# Designing an antibody Fv against catechol 2,3-dioxygenase

The target is a catechol 2,3-dioxygenase from Hyphomicrobiales bacteria. Its binding site spans a helix, neighboring strands and their loops, with both polar and hydrophobic surfaces.

Target sequence: MSAVRYFVRDVQEAIAFYTDVLEFELIAQYGPAMAIVRRGSLTLWLAGPRSSAAQPTAEGETPSAGGWNRIVLITDDLTSRQAGIEAAGCTIRVPLRTGPGGSQLVILDPSGNSIELFEEG

Starting antibody Fv: VH: QVQLVQSGAEVKKPGSSVKVSCKASGYTFSNLDVSWVRQAPGQGLEYLGIIADLIGETNYNEKFKGRVTITADKSTSTAYMELSSLRSEDTAVYYCARQVIDQSPKNAISWVWGQGTMVTVSS VL: DVVMTQSPLSLPVTLGQPASISCRSSQSLVDSSGTDFLYWFQQRPGQSPRRLIYEGGNRASGVPDRFSGSGSGTDFTLKISRVEAEDVGVYYCMQAFFLPLTFGQGTKLEIK

Co-folded model of the target and the binder:
């Protein structure tokens, strides 16, 4: 099994976001430290500030959200979906764009992690 | 509906080991996250440890330092707890317990328990 | 370890009367979202524990509405509005905010 780890500022907030807005299913929770959510074959580890993975490295780096690497969710009718995403108050990092391969929208979760919604052309 | 079915009662001598099984049934799932708790006769509940199978981690109560081992076998949906170097004070009913994600309210965590396994340690 | 303290430890109650059990945690069990990682279990004589209340105040499926949980942070209460004969047993609180998981000492409810 493979998973992607996202660092989140609050695990319960993240569970609500991924399950309510992006239709993930909650699979497991380890107190306030971490949760596992899944959508189809994609398993996402939501690592909170109390998790071991979120602690500073020996060199003093603190893991955080905010990068451009991201999960990609294949999505039908992205134009219609964008309206629901805006209504939910999500931050859009890259506005809807259409190219030869399809349409792309990049949003942020509440912690600043990037999520791409992609509709095939 | 989740059910946890444990192995049968055991009588053991001091210094030996016991291995209790806990089989999850009633549905198929990909993870086997199980906690273990014991209850000595007439006493309260005491946590032994957890296997968080999805993330490949275990956590043990420091009180049992080096004597408890918790494992899981996904192919049979069975978790195991082994307690070594048994003493008379280890006589107890041993329970497995597992989180259940409830729908009301959404994503709420509750717990289900196995039926218990009596382990008696006597000379 | 987080210490969970229940009061009273013995609770004789007349049928049909209310009962109240206190559980106090040595550390706060509420997270930043307001979720309390506090659980109540009922153990009837000769049986394994069964879930009653989860996350502070949510009644588990199949639990009668005469059972309720309240409180937040460090102080929690389990209430039974009208005690019935089937309610005899030992009641435990448990915290799941910190490892190791820890339990209260138990409250033995009896009909007097």
């Amino acid at each position: 099994m493979s998973a992607v780890r996202y660092f989140v500022r609050d695990v319960q907030e993240a569970i609500a976001f991924y399950t309510d807005v992006l239709e993930f299913e909650l699979i497991a929770q380890y107190g306030p430290a971490m949760a596992i959510v899944r959508r189809g074959s994609l398993t996402l580890w939501l690592a909170g500030p109390r998790s071991s993975a979120a602690q500073p490295t020996a060199e003093g780096e603190t893991p955080s959200a905010g990068g451009w690497n991201r999960i990609v969710l294949i999505t039908d009718d992205l134009t219609s979906r964008q309206a629901g995403i805006e209504a939910a108050g999500c931050t859009i990092r890259v506005p809807l764009r259409t190219g030869p391969g399809g349409s792309q929208l990049v949003i942020l979760d509440p912690s600043g992690n990037s999520i791409e919604l992609f509709e095939e052309g | 509906q989740v059910q946890l079915v444990q192995s049968g009662a055991e009588v053991k001598k001091p210094g030996s080991s016991v291995k209790v099984s806990c089989k999850a049934s009633g549905y198929t799932f990909s993870n086997l996250d199980v906690s273990w708790v014991r209850q000595a006769p007439g006493q309260g509940l005491e946590y032994l440890g957890i296997i968080a199978d999805l993330i490949g981690e275990t956590n043990y109560n420091e009180k049992f330092k080096g004597r408890v081992t918790i494992t899981a076998d996904k192919s049979t949906s069975t978790a195991y707890m082994e307690l070594s170097s048994l003493r008379s004070e280890d006589t107890a009913v041993y329970y497995c317990a597992r989180q259940v994600i409830d729908q009301s309210p959404k994503n709420a965590i509750s717990w289900v328990w196995g039926q218990g396994t009596m382990v008696t340690v006597s000379s | 370890d987080v210490v969970m303290t229940q009061s009273p430890l013995s609770l004789p109650v007349t049928l049909g009367q209310p009962a109240s059990i206190s559980c106090r945690s040595s550390q706060s069990l509420v997270d930043s979202s307001g979720t309390d990682f506090l659980y109540w279990f009922q153990q009837r004589p000769g049986q394994s524990p069964r879930r009653l209340i989860y996350e502070g105040g949510n009644r588990a499926s199949g639990v009668p509405d005469r059972f309720s949980g309240s409180g937040s942070g460090t102080d929690f209460t389990l209430k039974i509005s009208r005690v019935e004969a089937e309610d005899v047993g030992v009641y435990y609180c448990m915290q799941a905010f910190f490892l190791p998981l820890t339990f209260g000492q138990g409250t033995k409810l009896e009909i007097k």

Antibody residues carry H: for the heavy chain or L: for the light chain, and target residues have no prefix. Numbering is sequential along each chain. All structures and binding outcomes here are computer predictions, not measurements. Each mutant is built from, and compared with, the best design so far, called the parent sequence.

## The heavy chain at Q29 and Y30

What does H:I109→Q do in CDR-H3?

Predicted affinity falls sharply, and the edit is dropped. Isoleucine rests against Q29, whereas the glutamine mutant cannot be placed reliably on the target. Losing a nonpolar contact may matter, but there is no dependable structure to show why.

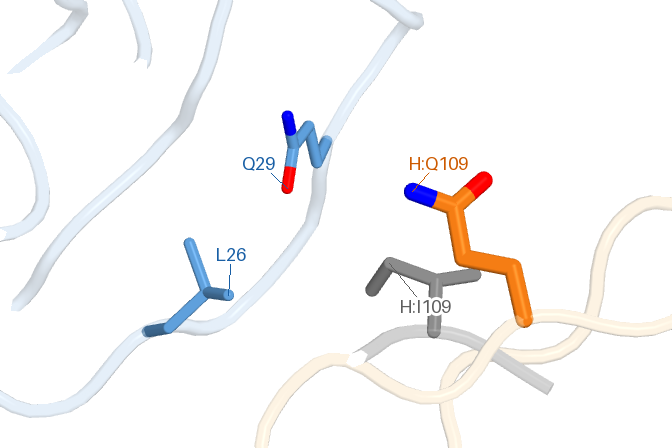
H:I109→Q is shown near L26 and Q29, with the old side chain gray, the new one orange and target residues blue. These views use one predicted model apiece and draw its polar contacts as dashes; some don't hold up in repeat predictions, and the text doesn't count them.

How does H:D33→S in CDR-H1 fare?

It is strongly disfavored by the calculation, so aspartate stays. H:D33 lies against Y30 and hydrogen-bonds to it. Serine may be too short to do the same, although the mutant's binding position is too uncertain to confirm this.

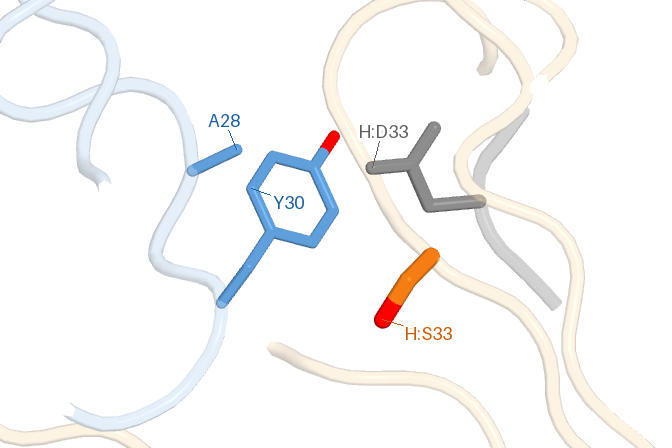
H:D33→S is shown beside A28 and Y30, with the mutant overlaid on the parent's pose.

What happens when H:I109→H is paired with L:T35→Y in CDR-L1?

Predicted affinity is essentially unchanged, and neither edit is kept. Histidine preserves the contact with Q29 and adds a hydrogen bond, so polarity alone seems not to explain the earlier glutamine result. Tyrosine leans on Q12 without threonine's hydrogen bond, while L:E55 gains one to that residue. Contacts from H:L54 to M1 and H:I101 to I27 disappear, perhaps offsetting the gains.

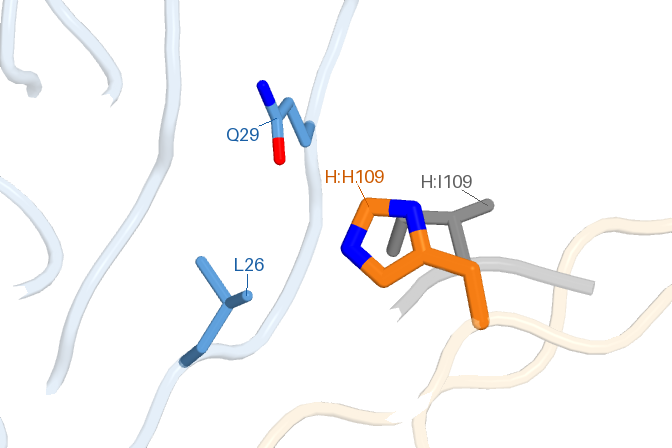
H:I109→H is shown with L26 and Q29.

## The light chain around P32 and R50

What follows from L:F37→H in CDR-L1 together with L:F97→H in CDR-L3?

Predicted binding stays about the same, and the parent sequence stands. L:F37 covers G31 and P32, whereas its replacement only grazes Q12 and Q29. Histidine at L:97 retains the P32 contact but loses R50. The thinner contacts do not explain why the pair is tolerated.

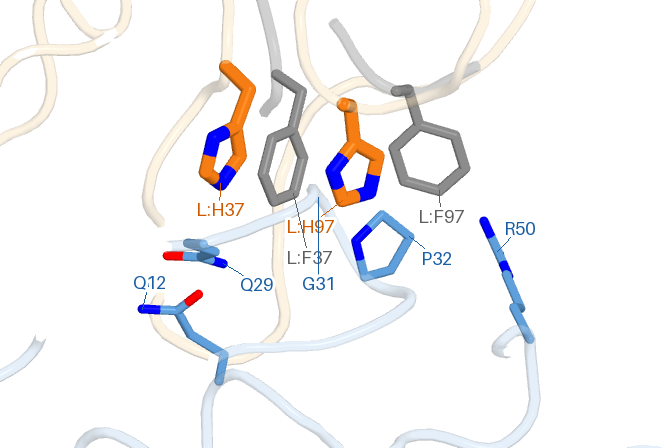
L:F37→H and L:F97→H are shown among Q12, Q29, G31, P32 and R50.

And what of L:F98→H, next along CDR-L3?

Predicted affinity rises, and this mutant becomes the parent sequence. Either ring only brushes R50, so local contacts offer little explanation. Elsewhere, H:I109 gains contact with L26 and L:T35 settles against Q12, while H:L54 leaves M1. The benefit may be indirect.

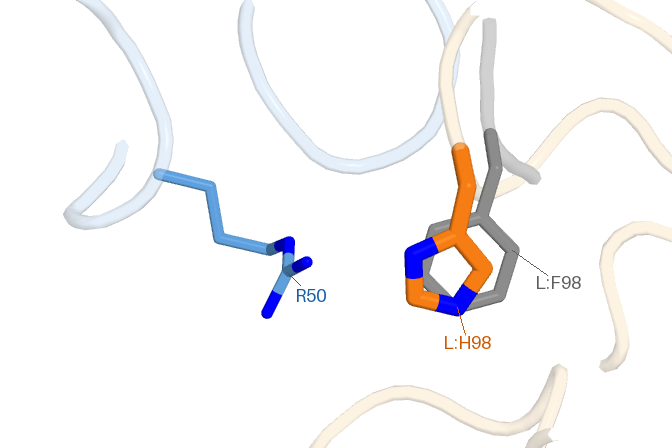
L:F98→H is shown beside R50.

## The helix and its neighboring strand and loops

How do H:D33→L, H:N107→I in CDR-H3 and L:S33→N in CDR-L1 act together?

Predicted binding is weaker, and all three are discarded. Leucine still touches Y30 and isoleucine touches T19 and L26, but neither side chain can supply the former hydrogen bonds to Y30 and T19. H:K106 also loses its hold on T19 and its salt bridge to D20. L:33 trades a backbone hydrogen bond with D10 for a bond to the backbone of Q12. The polar losses plausibly outweigh new strand contacts from H:I101 and H:Q103, though no single edit can be blamed.

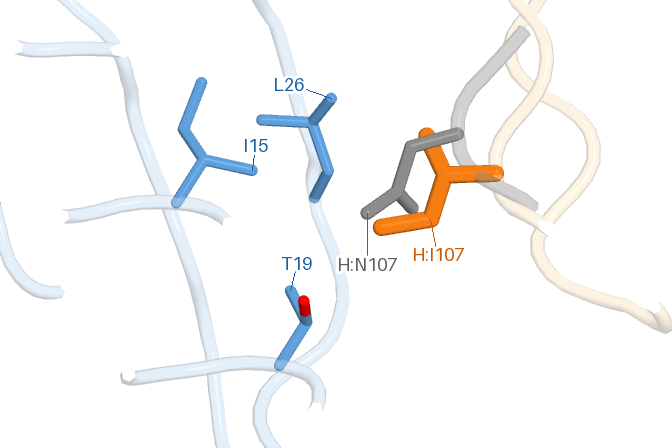
H:N107→I is shown with I15, T19 and L26.

What is the effect of H:N31→Q in CDR-H1?

Predicted affinity holds roughly steady, so the parent sequence is retained. Asparagine has no lasting contact with the target, and the longer glutamine only skims I27 and A28. This position appears peripheral.

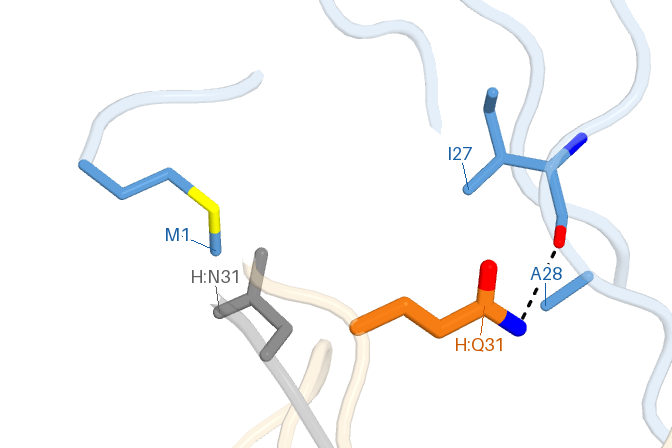
H:N31→Q is shown near M1, I27 and A28.

What comes of combining L:D31→T in CDR-L1 with L:A96→Y in CDR-L3?

Predicted affinity increases, and both edits enter the parent sequence. Aspartate places a negative charge close to D10, and neutral threonine replaces that likely repulsion with a hydrogen bond. L:S32 and L:S33 also gain bonds to D10. At L:96, alanine scarcely reaches G31 and P32, whereas tyrosine's broad ring lies against Y30 and G31.

L:F37 adds contact with Q12, although H:I109 loses L26 and Q29. Charge relief and fuller packing are both reasonable explanations, and this mutant cannot separate them.

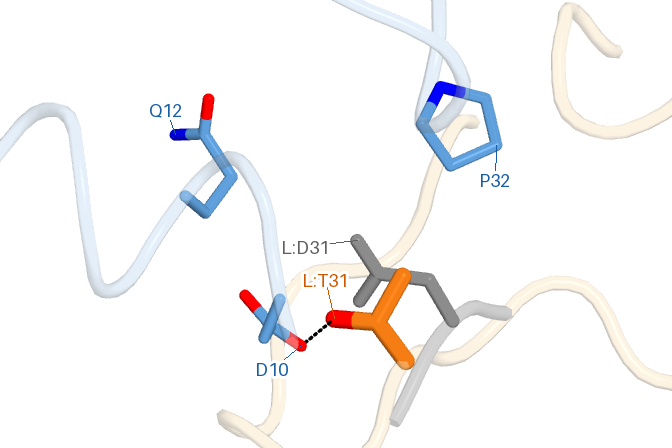
L:D31→T is shown with D10, Q12 and P32.

## Side chains facing I27, G31 and P32

How does the design respond to H:F29→M in CDR-H1 plus L:F37→V?

Predicted binding is much weaker, and both phenylalanines stay. In the parent sequence, H:F29 touches I27 and L:F37 touches Q12, G31 and P32. Neither replacement maintains contact with the target. Hydrogen bonds from L:T31 and L:S33 to D10 and from L:E55 to Q29 also vanish, although H:I109 regains Q29. One or both rings may help position the surrounding interface.

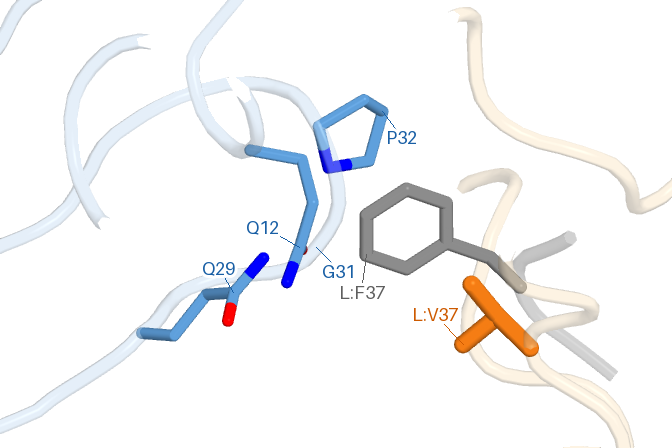
L:F37→V is shown among Q12, Q29, G31 and P32.

What about H:F29→I and L:F37→N at the same positions?

Predicted affinity decreases, so this pair is also set aside. Isoleucine loses the I27 contact. Asparagine keeps P32 and hydrogen-bonds to Q12 but gives up G31, and H:Q99 loses its bond to the Q29 backbone. The partial contact at L:37 might explain the milder penalty than with valine, but the heavy-chain edit differs too.

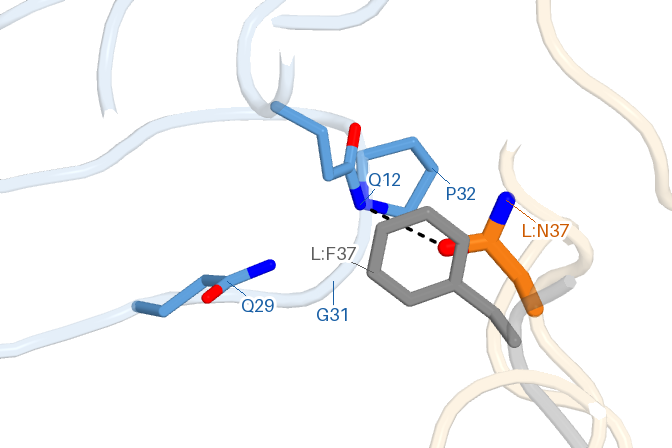
L:F37→N is shown among Q12, Q29, G31 and P32.

## CDR-H3 at T19 and CDR-H2 on the strands

Where do H:N107→F and L:T35→Y lead?

Predicted affinity falls steeply, and neither is carried forward. Phenylalanine reaches I15, T19 and L26 but cannot make asparagine's hydrogen bond to T19. Tyrosine, like threonine, touches Q12. L:E55 switches its bond from Q29 to Q12, and L:S32 loses its backbone bond to D10. Because L:T35→Y appeared earlier in a neutral pair, suspicion falls on H:N107→F, although the backgrounds differ.

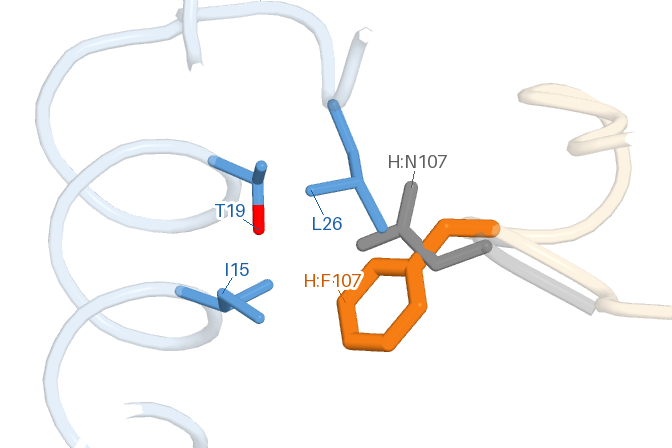
H:N107→F is shown with I15, T19 and L26.

What results from H:L54→I in CDR-H2, H:N107→S and L:E55→D in CDR-L2?

The combination is disfavored by the calculation, leaving the parent sequence unchanged. Isoleucine keeps I36 and adds Y30. Serine keeps L26 but loses the bond to T19, and H:K106 also lets go of T19. Aspartate loses glutamate's bond to Q29 and only just reaches Q12. The two shortened polar side chains may fall short of their partners.

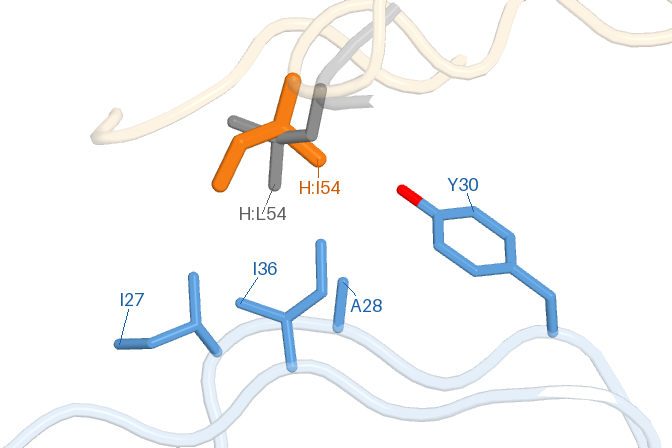
H:L54→I is shown with I27, A28, Y30 and I36.

## Around Q12, Y30 and D10

How do H:A52→M in CDR-H2, L:E55→Y and L:H98→F fare as a set?

Predicted binding is stronger, and all three pass into the parent sequence. Methionine contacts Y30 as alanine does, but offers more nonpolar surface. Tyrosine preserves the hydrogen bond to Q29 and adds packing against Q12, which L:F37 no longer touches.

At L:98, histidine has by now formed a hydrogen bond to R50, and the restored phenylalanine rests against that arginine instead. Since histidine was favored when tested alone, the other edits may supply the gain, but none is isolated here.

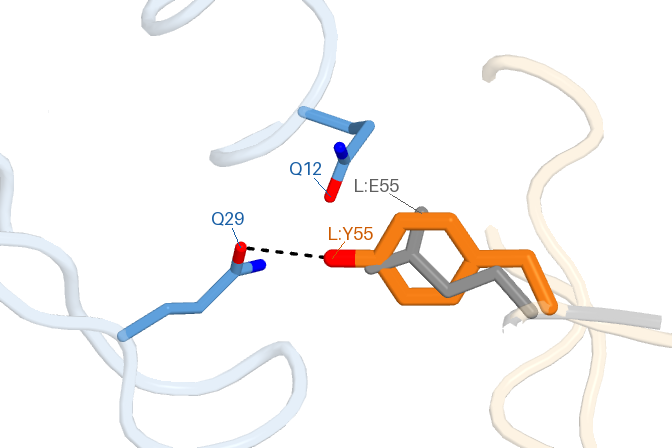
L:E55→Y is shown with Q12 and Q29.

What happens with L:T31→H and L:Y96→K?

Predicted affinity decreases greatly, and the pair is rejected. Histidine keeps the hydrogen bond to D10 and presses against D10 and P32. Lysine gives up tyrosine's packing against Y30 and G31, making only glancing contacts from Q29 to P32. H:I101 also loses I27 and A28, and L:S32 loses its backbone bond to D10. Replacing a ring with a flexible, charged chain is a plausible cause, though the bulkier histidine could contribute.

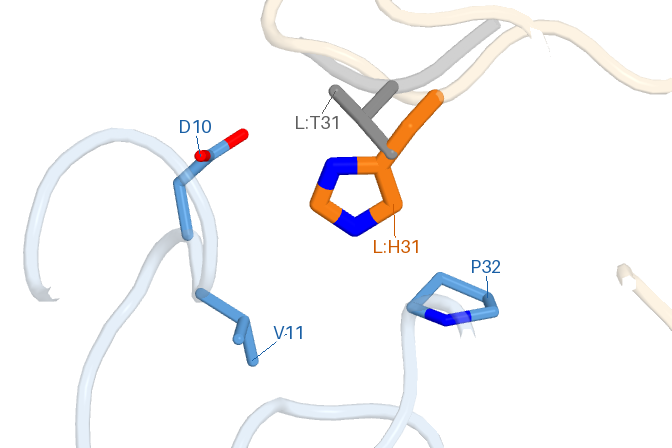
L:T31→H is shown with D10, V11 and P32.

## The whole interface

The best design carries H:A52→M, L:D31→T, L:E55→Y and L:A96→Y, with L:98 back at its original phenylalanine. Its predicted binding is much stronger than that of the starting Fv, and its interface is modelled with confidence.

Best design: VH: QVQLVQSGAEVKKPGSSVKVSCKASGYTFSNLDVSWVRQAPGQGLEYLGIIMDLIGETNYNEKFKGRVTITADKSTSTAYMELSSLRSEDTAVYYCARQVIDQSPKNAISWVWGQGTMVTVSS VL: DVVMTQSPLSLPVTLGQPASISCRSSQSLVTSSGTDFLYWFQQRPGQSPRRLIYYGGNRASGVPDRFSGSGSGTDFTLKISRVEAEDVGVYYCMQYFFLPLTFGQGTKLEIK

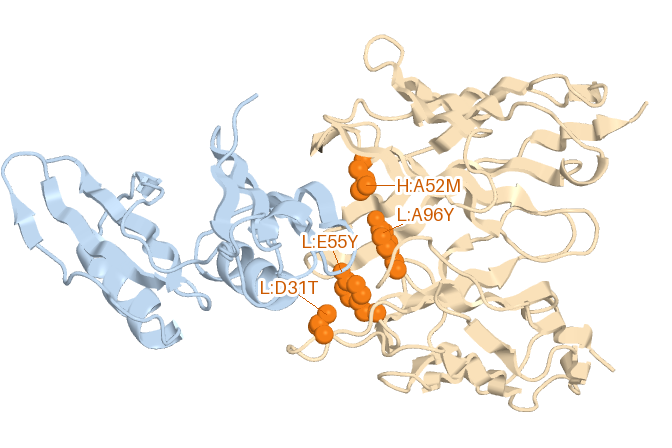
The whole complex is shown with the target pale blue, the binder pale orange and side chains that differ from the start as orange spheres.

Along the strands, the predictions favor nonpolar packing supported by hydrogen bonds. H:M52, H:I55 and L:Y96 surround Y30, while H:L54 meets I36 and H:I101 covers L26 to A28. H:D33 bonds to Y30, and H:Q99 and L:Y55 bond to Q29. Around G31, P32 and R50, rings suit L:37 and L:96 to L:98, with histidine tolerated at L:37, L:97 and L:98.

Near the helix, the predictions favor polar partners: small hydroxyl side chains at L:31 to L:33 for D10, asparagine at H:107 for T19, and lysine at H:106 for D20.

They argue most directly against serine at H:33 and glutamine at H:109. Combined edits also suggest avoiding a negative charge beside D10, the loss of the rings at H:29, L:37 or L:96, and any replacement at H:107 that gives up the hydrogen bond to T19.